The target is a small secreted protein from the leotiomyceta fungi, possibly a single domain of it: MFPASFAVTLLSILQHAHAQLNTVTTPSLNVTAIGAADGASTIECWQFGPFVSSSVPGVAGALGLFLGSSSNATFTVIPARFDGGLHNAPVPQFVYFTSGLVHITLPGSADDAWIHGGKYGLIVAADTRDVSALGHRTEYPSAADTVALQVPIAEGSTFEHRLLHRGACTAMEMSGF

The starting design was a 63-residue minibinder with three helices: RRKTLKELLDEMIEEVSEDGSEEEFMFMIEARQYLLRRGGDDDDEEIRELFREFYREFLERNR

Folding the sequences together gives this model.
């Protein structure tokens, strides 16, 4: 039915995707991050951690990772099929999309990110106006609302992280938990 | 006008986001990135068939 080149192509995609999804290596938190370089926003993959065993009552022995102090957290409900347009992060922050869908694009790069709300919905937005002239664009093309918890980090924090690579995190990198 | 590979793959990502699990979404993101790096001249129907087979195989493996 299909040509031999199609069968080889399909097998290669399946093997590549399986390897990415099945590799679980370390208990670290990997998130797609909107950063900045040379005055322009970037999309990168950042690693925080590693996780440590918690001593907090109720979750003693569970894996935990302190993300820092925060104030002024915001719970945001974004309407279905919404165009957020071009903007900067107002402050350096974690953004956790609990549901919905966001597509993040850059005005000067082909790098982009698709983020589905839920288990893998955590990102960083750190492209404030002082480090990025144009910011980034968000589009919310889902037929449902997109819901986010925005958690600024404490003033003076630097988002201590390891840069894994340029571009959004891979599925394997984000699927640690 | 024929859609670019990126335009086609992004449409398929939106479809999976509505109908699939979070794991299916992440799997299809990985496939998208692979296909974008690979490039090629596949037409829309070839790409859609490839993703349907890929998705079907994912379901069988993760049942």
């Amino acid at each position: 039915m299909f040509p031999a080149s199609f069968a080889v192509t399909l097998l290669s995609i399946l093997q590549h995707a399986h390897a990415q999804l099945n590799t679980v290596t370390t208990p670290s938190l990997n998130v797609t991050a909107i950063g900045a370089a040379d005055g322009a926003s970037t999309i990168e993959c950042w690693q925080f951690g590693p996780f440590v065993s918690s001593s907090v009552p109720g979750v003693a022995g569970a894996l935990g990772l302190f993300l820092g102090s925060s104030s002024n957290a915001t719970f945001t409900v974004i309407p279905a099929r919404f165009d957020g347009g071009l903007h900067n992060a107002p402050v350096p922050q974690f953004v956790y999309f609990t549901s919905g869908l966001v597509h993040i694009t850059l005005p000067g790069s082909a790098d982009d990110a698709w983020i589905h709300g839920g288990k893998y919905g955590l990102i960083v937005a750190a492209d404030t106006r002082d480090v990025s002239a144009l910011g980034h664009r968000t589009e919310y093309p889902s037929a449902a609302d997109t819901v986010a918890l925005q958690v600024p980090i404490a003033e003076g924090s630097t988002f201590e992280h390891r840069l894994l690579h340029r571009g959004a995190c891979t599925a394997m990198e984000m699927s640690g938990f | 006008r024929r859609k670019t590979l990126k335009e086609l793959l992004d449409e398929m990502i939106e479809e999976v986001s509505e109908d699939g699990s979070e794991e299916e979404f992440m799997f299809m993101i990985e496939a998208r990135q692979y296909l974008l790096r690979r490039g090629g001249d596949d037409d829309d129907e070839e790409i859609r068939e490839l993703f349907r087979e890929f998705y079907r195989e994912f379901l069988e493996r993760n049942r």

The site centered on target strand residues L101, W114 and H116, bordered by loop residues D112, G117 to Y120, and P141. The binder's first two helices covered this surface, and helix 2 also reached target A171 and M174. Helices 2 and 3 met the target's helical N-terminal region. All structures and binding effects described here were computed, not measured.

## Mutant 1: S17A/E22N

Binder S17 lay against target L101 and made a backbone hydrogen bond with H116. Binder E22 rested on the target's G118–Y120 loop, hydrogen bonding to the K119 backbone.

The pair was predicted to strengthen binding and became the current lead. A17 kept the serine's contacts, while N22 added hydrogen bonds to target H116 and the G117 backbone. An amide can both donate and accept, which may suit this loop, though neither change was tested alone.

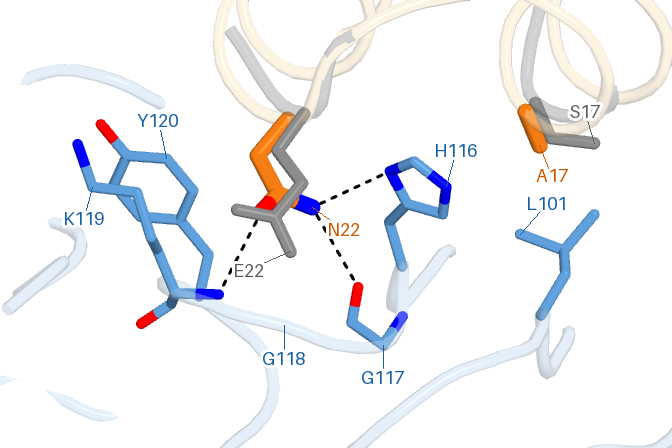
S17A and E22N near target L101, H116 and G117–Y120, with old side chains gray, new ones orange and target residues blue. Here and below, any dashes link polar atoms that lie close in one sampled model; the text goes by what most predictions agree on, which may be fewer bonds.

## Mutant 2: E14F/M26P

Binder E14 touched target W114 and P141, and binder M26 nestled against Y120, A171 and M174.

This mutant underperformed badly in silico and was dropped. P26 kept the same neighbors, but F14 left target W114, the pose shifted, and binder A17 lost its hydrogen bond to H116. Proline may have distorted helix 2, although the change at 14 could also be responsible.

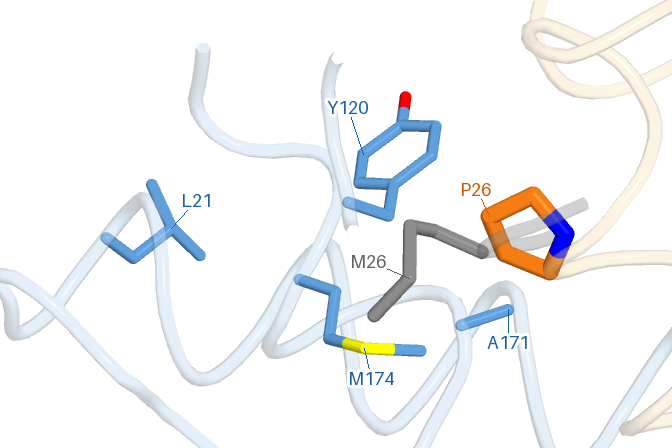
M26P with target Y120, A171 and M174.

## Mutant 3: A17V/S21D

Binder A17 sat against target L101 and H116, while S21, in the following binder loop, only grazed H116.

The changes were predicted to be severely damaging, and the lead stood. No reliable pose emerged, so there were no contacts to interpret. Branched valine may have crowded a tight spot, or aspartate may have unsettled the loop.

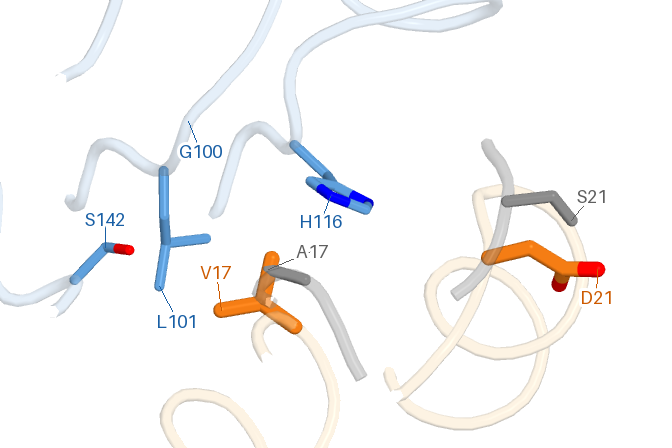
A17V and S21D with target L101, H116 and S142.

## Mutant 4: E46I

E46, in binder helix 3, had no lasting contact with the target.

Isoleucine was predicted to be tolerated, without benefit, and was not kept. It reached target F2 and F6, so extra hydrophobic contact at this edge was apparently of little value.

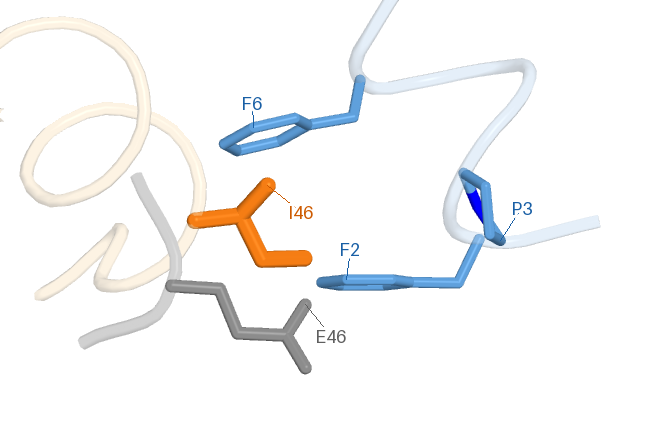
E46I with target F2, P3 and F6.

## Mutant 5: E14P/F54Y

Binder E14 lay on target W114 and P141, and F54 in helix 3 touched target L14.

The combination was computed to be unfavorable and was set aside. P14 added target L101 to its neighbors and Y54 moved to target L10, but the pose shifted and binder N22 lost its hydrogen bonds to the target. Helix disruption by proline is one plausible cause, though the tyrosine cannot be excluded.

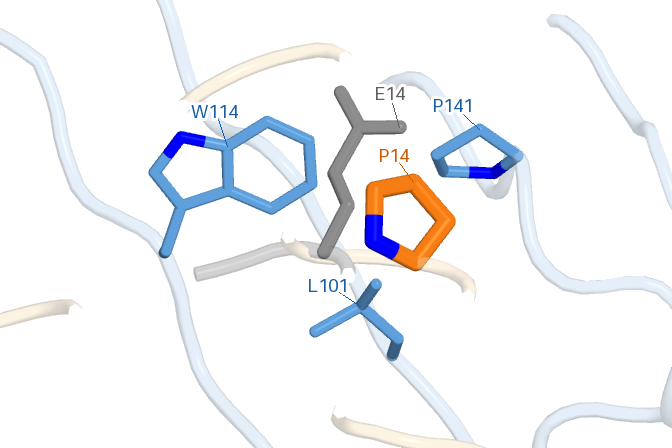
E14P with target L101, W114 and P141.

## Mutant 6: M26L/R38V

Binder M26 occupied the patch formed by target Y120, A171 and M174. Binder R38 made no consistent target contact.

The mutant performed on a par with the lead in silico and did not replace it. L26 met the same residues and V38 stayed clear of the target, suggesting that the patch accepted either hydrophobic side chain.

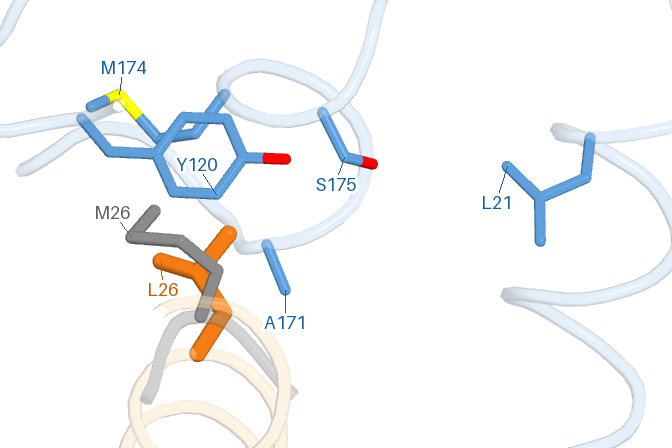
M26L with target Y120, A171 and M174.

## Mutant 7: E23D/F27H

Binder E23 formed a salt bridge with target K119, and binder F27 leaned on target L14 and A17.

Predicted binding was essentially unchanged, as was the lead. D23 kept the salt bridge and hydrogen bonded to target Y120, while H27 hydrogen bonded to target H18. These gains may have been offset as binder M26 slipped off M174 and binder R32 off W114.

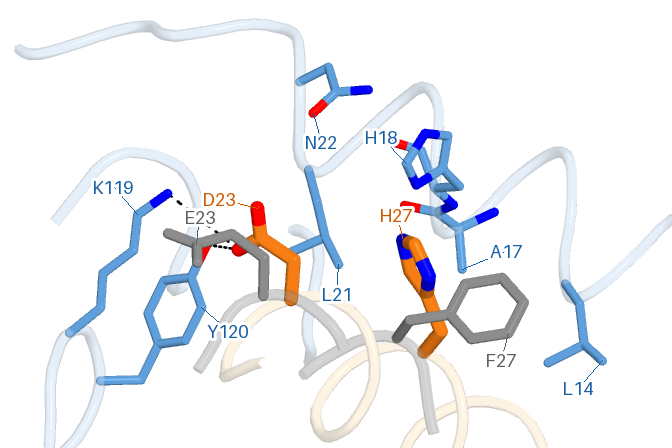
E23D and F27H with target L14, A17, H18, K119 and Y120.

## Mutant 8: R37Y

R37, in binder helix 2, had no regular partner on the target.

The tyrosine mutant outperformed the current lead in silico and took its place. Y37 made no lasting contact either, though the pose shifted and binder F25 lost touch with target I115. The contacts do not explain the gain.

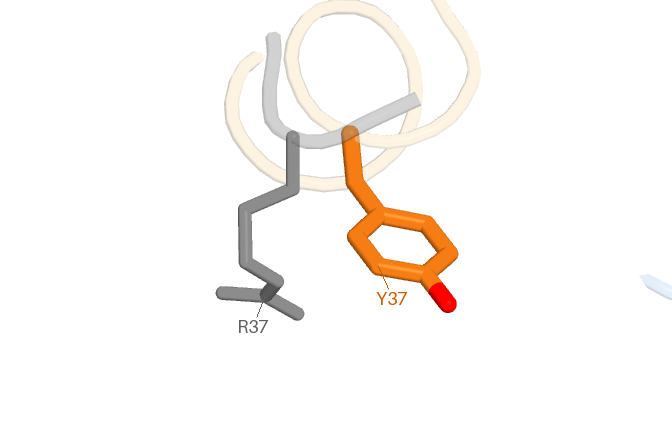
R37Y, with the old binder laid onto the new pose and no target residue close enough to draw.

## Mutant 9: E14R

This change reversed the charge of binder E14, which rested on target W114 and P141.

It was predicted to weaken binding and was discarded. R14 kept both neighbors, and in the shifted pose binder E18 gained hydrogen bonds to target S142 and the A143 backbone. The loss has no evident source in these contacts, although charge may have mattered.

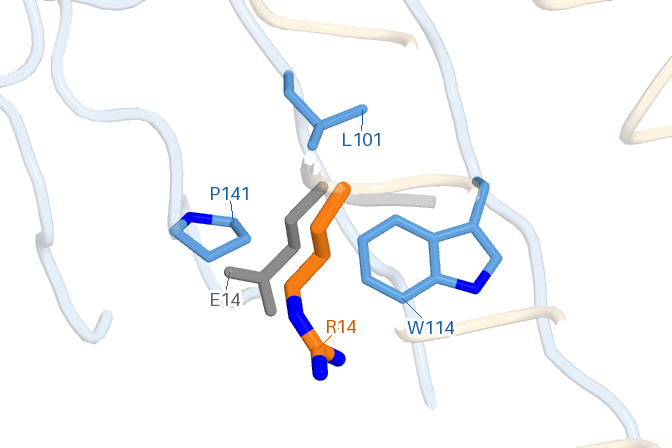
E14R with target L101, W114 and P141.

## Mutant 10: S21T/E30D

Binder S21 brushed target H116. Binder E30 touched target A171 and hydrogen bonded to its backbone.

Together the changes were predicted to be advantageous, giving a new lead. T21 remained peripheral, while D30 kept the hydrogen bond and added target T170. As the pose shifted, binder E23 met target Y120 and binder F27 met target L11. The shorter acid may have allowed a closer fit, but its share of the gain is unknown.

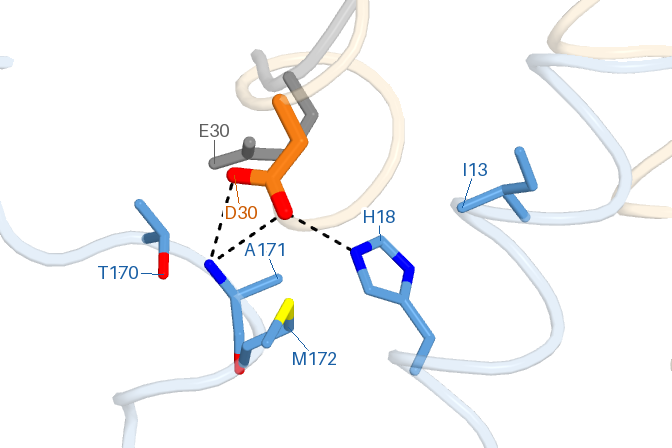
E30D with target T170, A171 and M172.

## Mutant 11: E14I

Binder E14, still against target W114 and P141, was given a branched hydrophobic side chain.

The computed effect was strongly unfavorable, so glutamate stayed. I14 added target L101, but binder N22 lost contact with G118 and K119, and binder E23 with Y120. A local gain seems to have cost the fit along the target loop. Every replacement tried at 14 also removed a negative charge, a possible common cause.

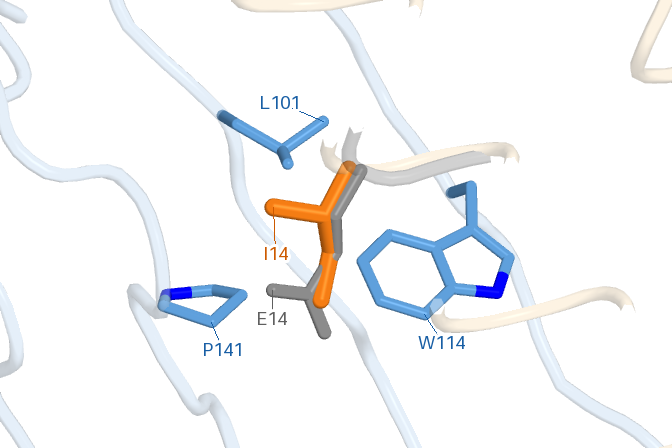
E14I with target L101, W114 and P141.

## Mutant 12: E18D

E18, in binder helix 1, had no persistent target contact in the current lead.

Aspartate underperformed in silico and was not adopted. It only skimmed target S142, which explains little. Aspartate favors helices less than glutamate does, so the cost may have arisen within the binder.

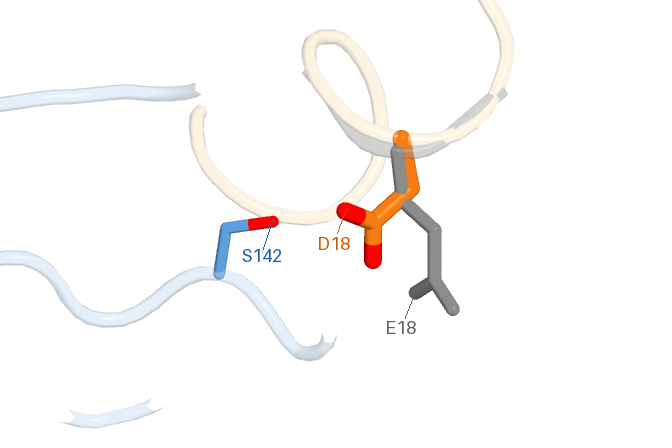
E18D with target S142.

## Mutant 13: D10N/G20I

Binder D10 touched and hydrogen bonded to target W114, close to the similarly charged target D112. G20, in the binder loop, had only glancing contact with H116.

Binding was predicted to weaken, and neither change was retained. N10 preserved the W114 contacts, I20 stayed marginal, and binder K6 and E18 gained hydrogen bonds to the target. The contacts leave this result unexplained, although replacing glycine can strain a turn.

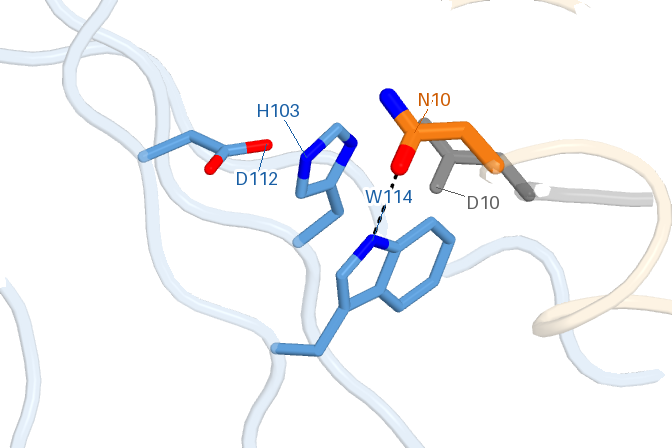
D10N with target H103, D112 and W114.

## Mutant 14: R32E

Binder R32 formed a salt bridge with target D112 and lay against W114.

The charge reversal was predicted to be highly damaging and was rejected. It yielded no dependable pose. Glutamate would be expected to repel D112 and to cover less of the tryptophan ring, probably removing an anchor.

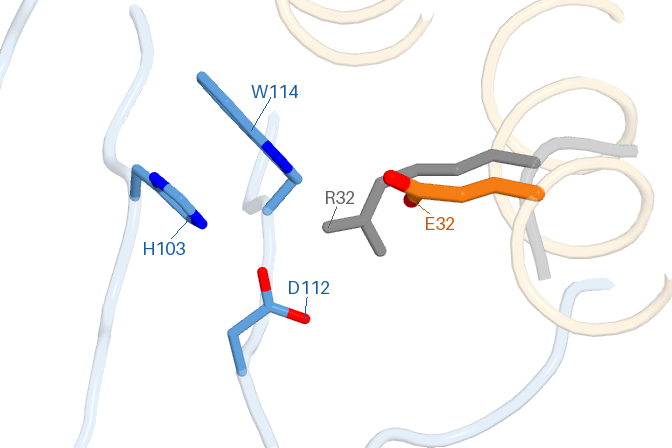
R32E laid onto the earlier design's pose, with target H103, D112 and W114.

## Mutant 15: M26L/I29V

Binder M26 contacted target Y120, A171 and M174, and binder I29 pressed on W114.

This pair was computed to be favorable and became the current lead. L26 held the same patch, V29 scarcely reached W114, and binder L50 lost target F2. A smaller residue at 29 may have eased crowding. M26L had been neutral alongside R38V, but in an earlier lead, so the credit remains uncertain.

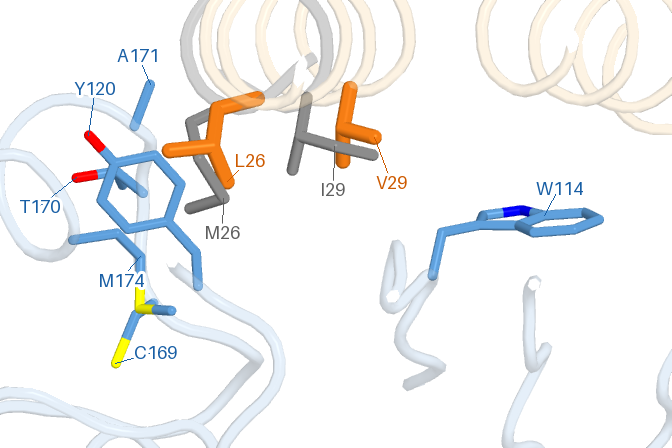
M26L and I29V with target W114, Y120, A171 and M174.

## Mutant 16: E18D/L59K

Neither binder E18 nor L59, in helix 3, engaged the target consistently.

The mutant underperformed the lead in silico and went no further. D18 again grazed target S142, K59 stayed away, and binder F27 and F54 made small contact changes on the target's N-terminal helix. The outcome matched that of E18D alone, leaving the effect of L59K unclear.

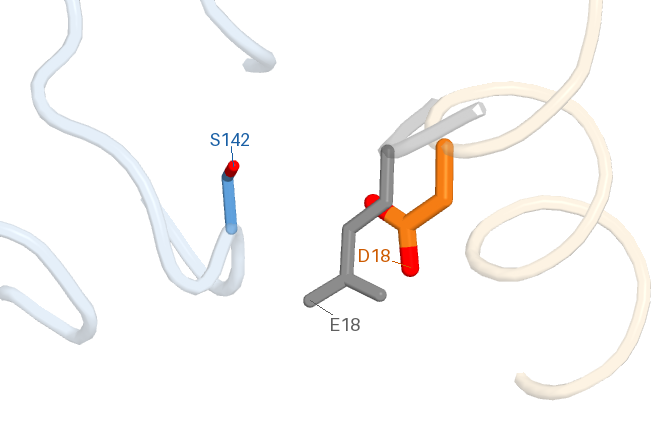
E18D with target S142.

## Mutant 17: D10N

Binder D10, hydrogen bonded to target W114 and near D112, was this time changed alone.

Asparagine was predicted to weaken binding sharply, and the lead was unchanged. N10 kept the W114 contacts, but binder K6 lost its salt bridge with target D112, and binder N22 lost G118. D10 may have positioned K6, one helical turn away, which would make the apparent charge clash misleading.

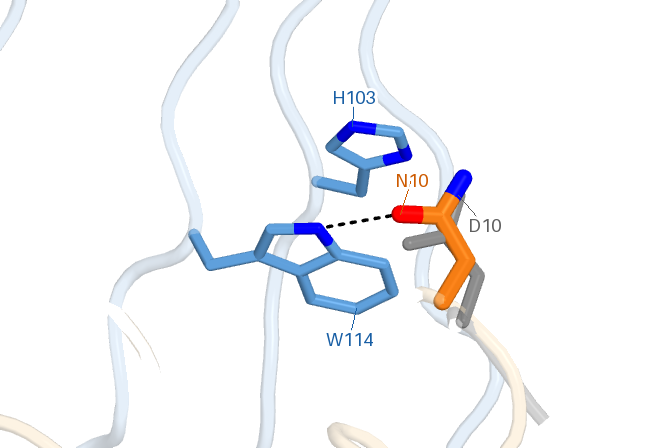
D10N with target H103 and W114.

## What the predictions favor

The best design overall was mutant 15, carrying S17A/S21T/E22N/M26L/I29V/E30D/R37Y. It far outperformed the starting design in silico, with a confidently predicted interface.

Its sequence was: RRKTLKELLDEMIEEVAEDGTNEEFLFMVDARQYLLYRGGDDDDEEIRELFREFYREFLERNR

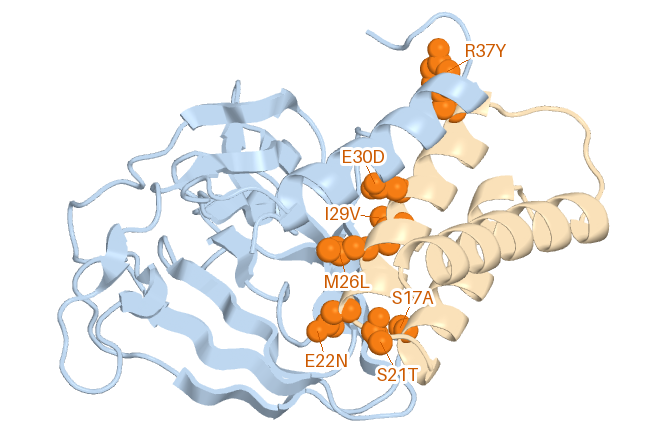
The final complex, with the target pale blue, the binder pale orange and side chains that differ from the start as orange spheres.

The predictions favor a binder that surrounds target W114, here with D10, I13, E14, F25 and R32, and offers positive charges at 6 and 32 to target D112. Beside target L101 and H116, they favor a small residue at binder position 17. Along the target's G117–Y120 loop, the preferred arrangement had asparagine at 22 for backbone hydrogen bonds and an acid at 23 for K119. A hydrophobic side chain at 26 and a short acid at 30 suited the region around target A171. Tyrosine at 37 helped without an evident contact.

The predictions argue against reversing the charge at binder position 32, neutralizing D10, replacing E14 or shortening E18. Helical prolines and the A17V/S21D pair also appeared only in unfavorable mutants. Extra contacts were a poor guide on their own, and mutants that lost N22's contacts with the target loop consistently underperformed in silico.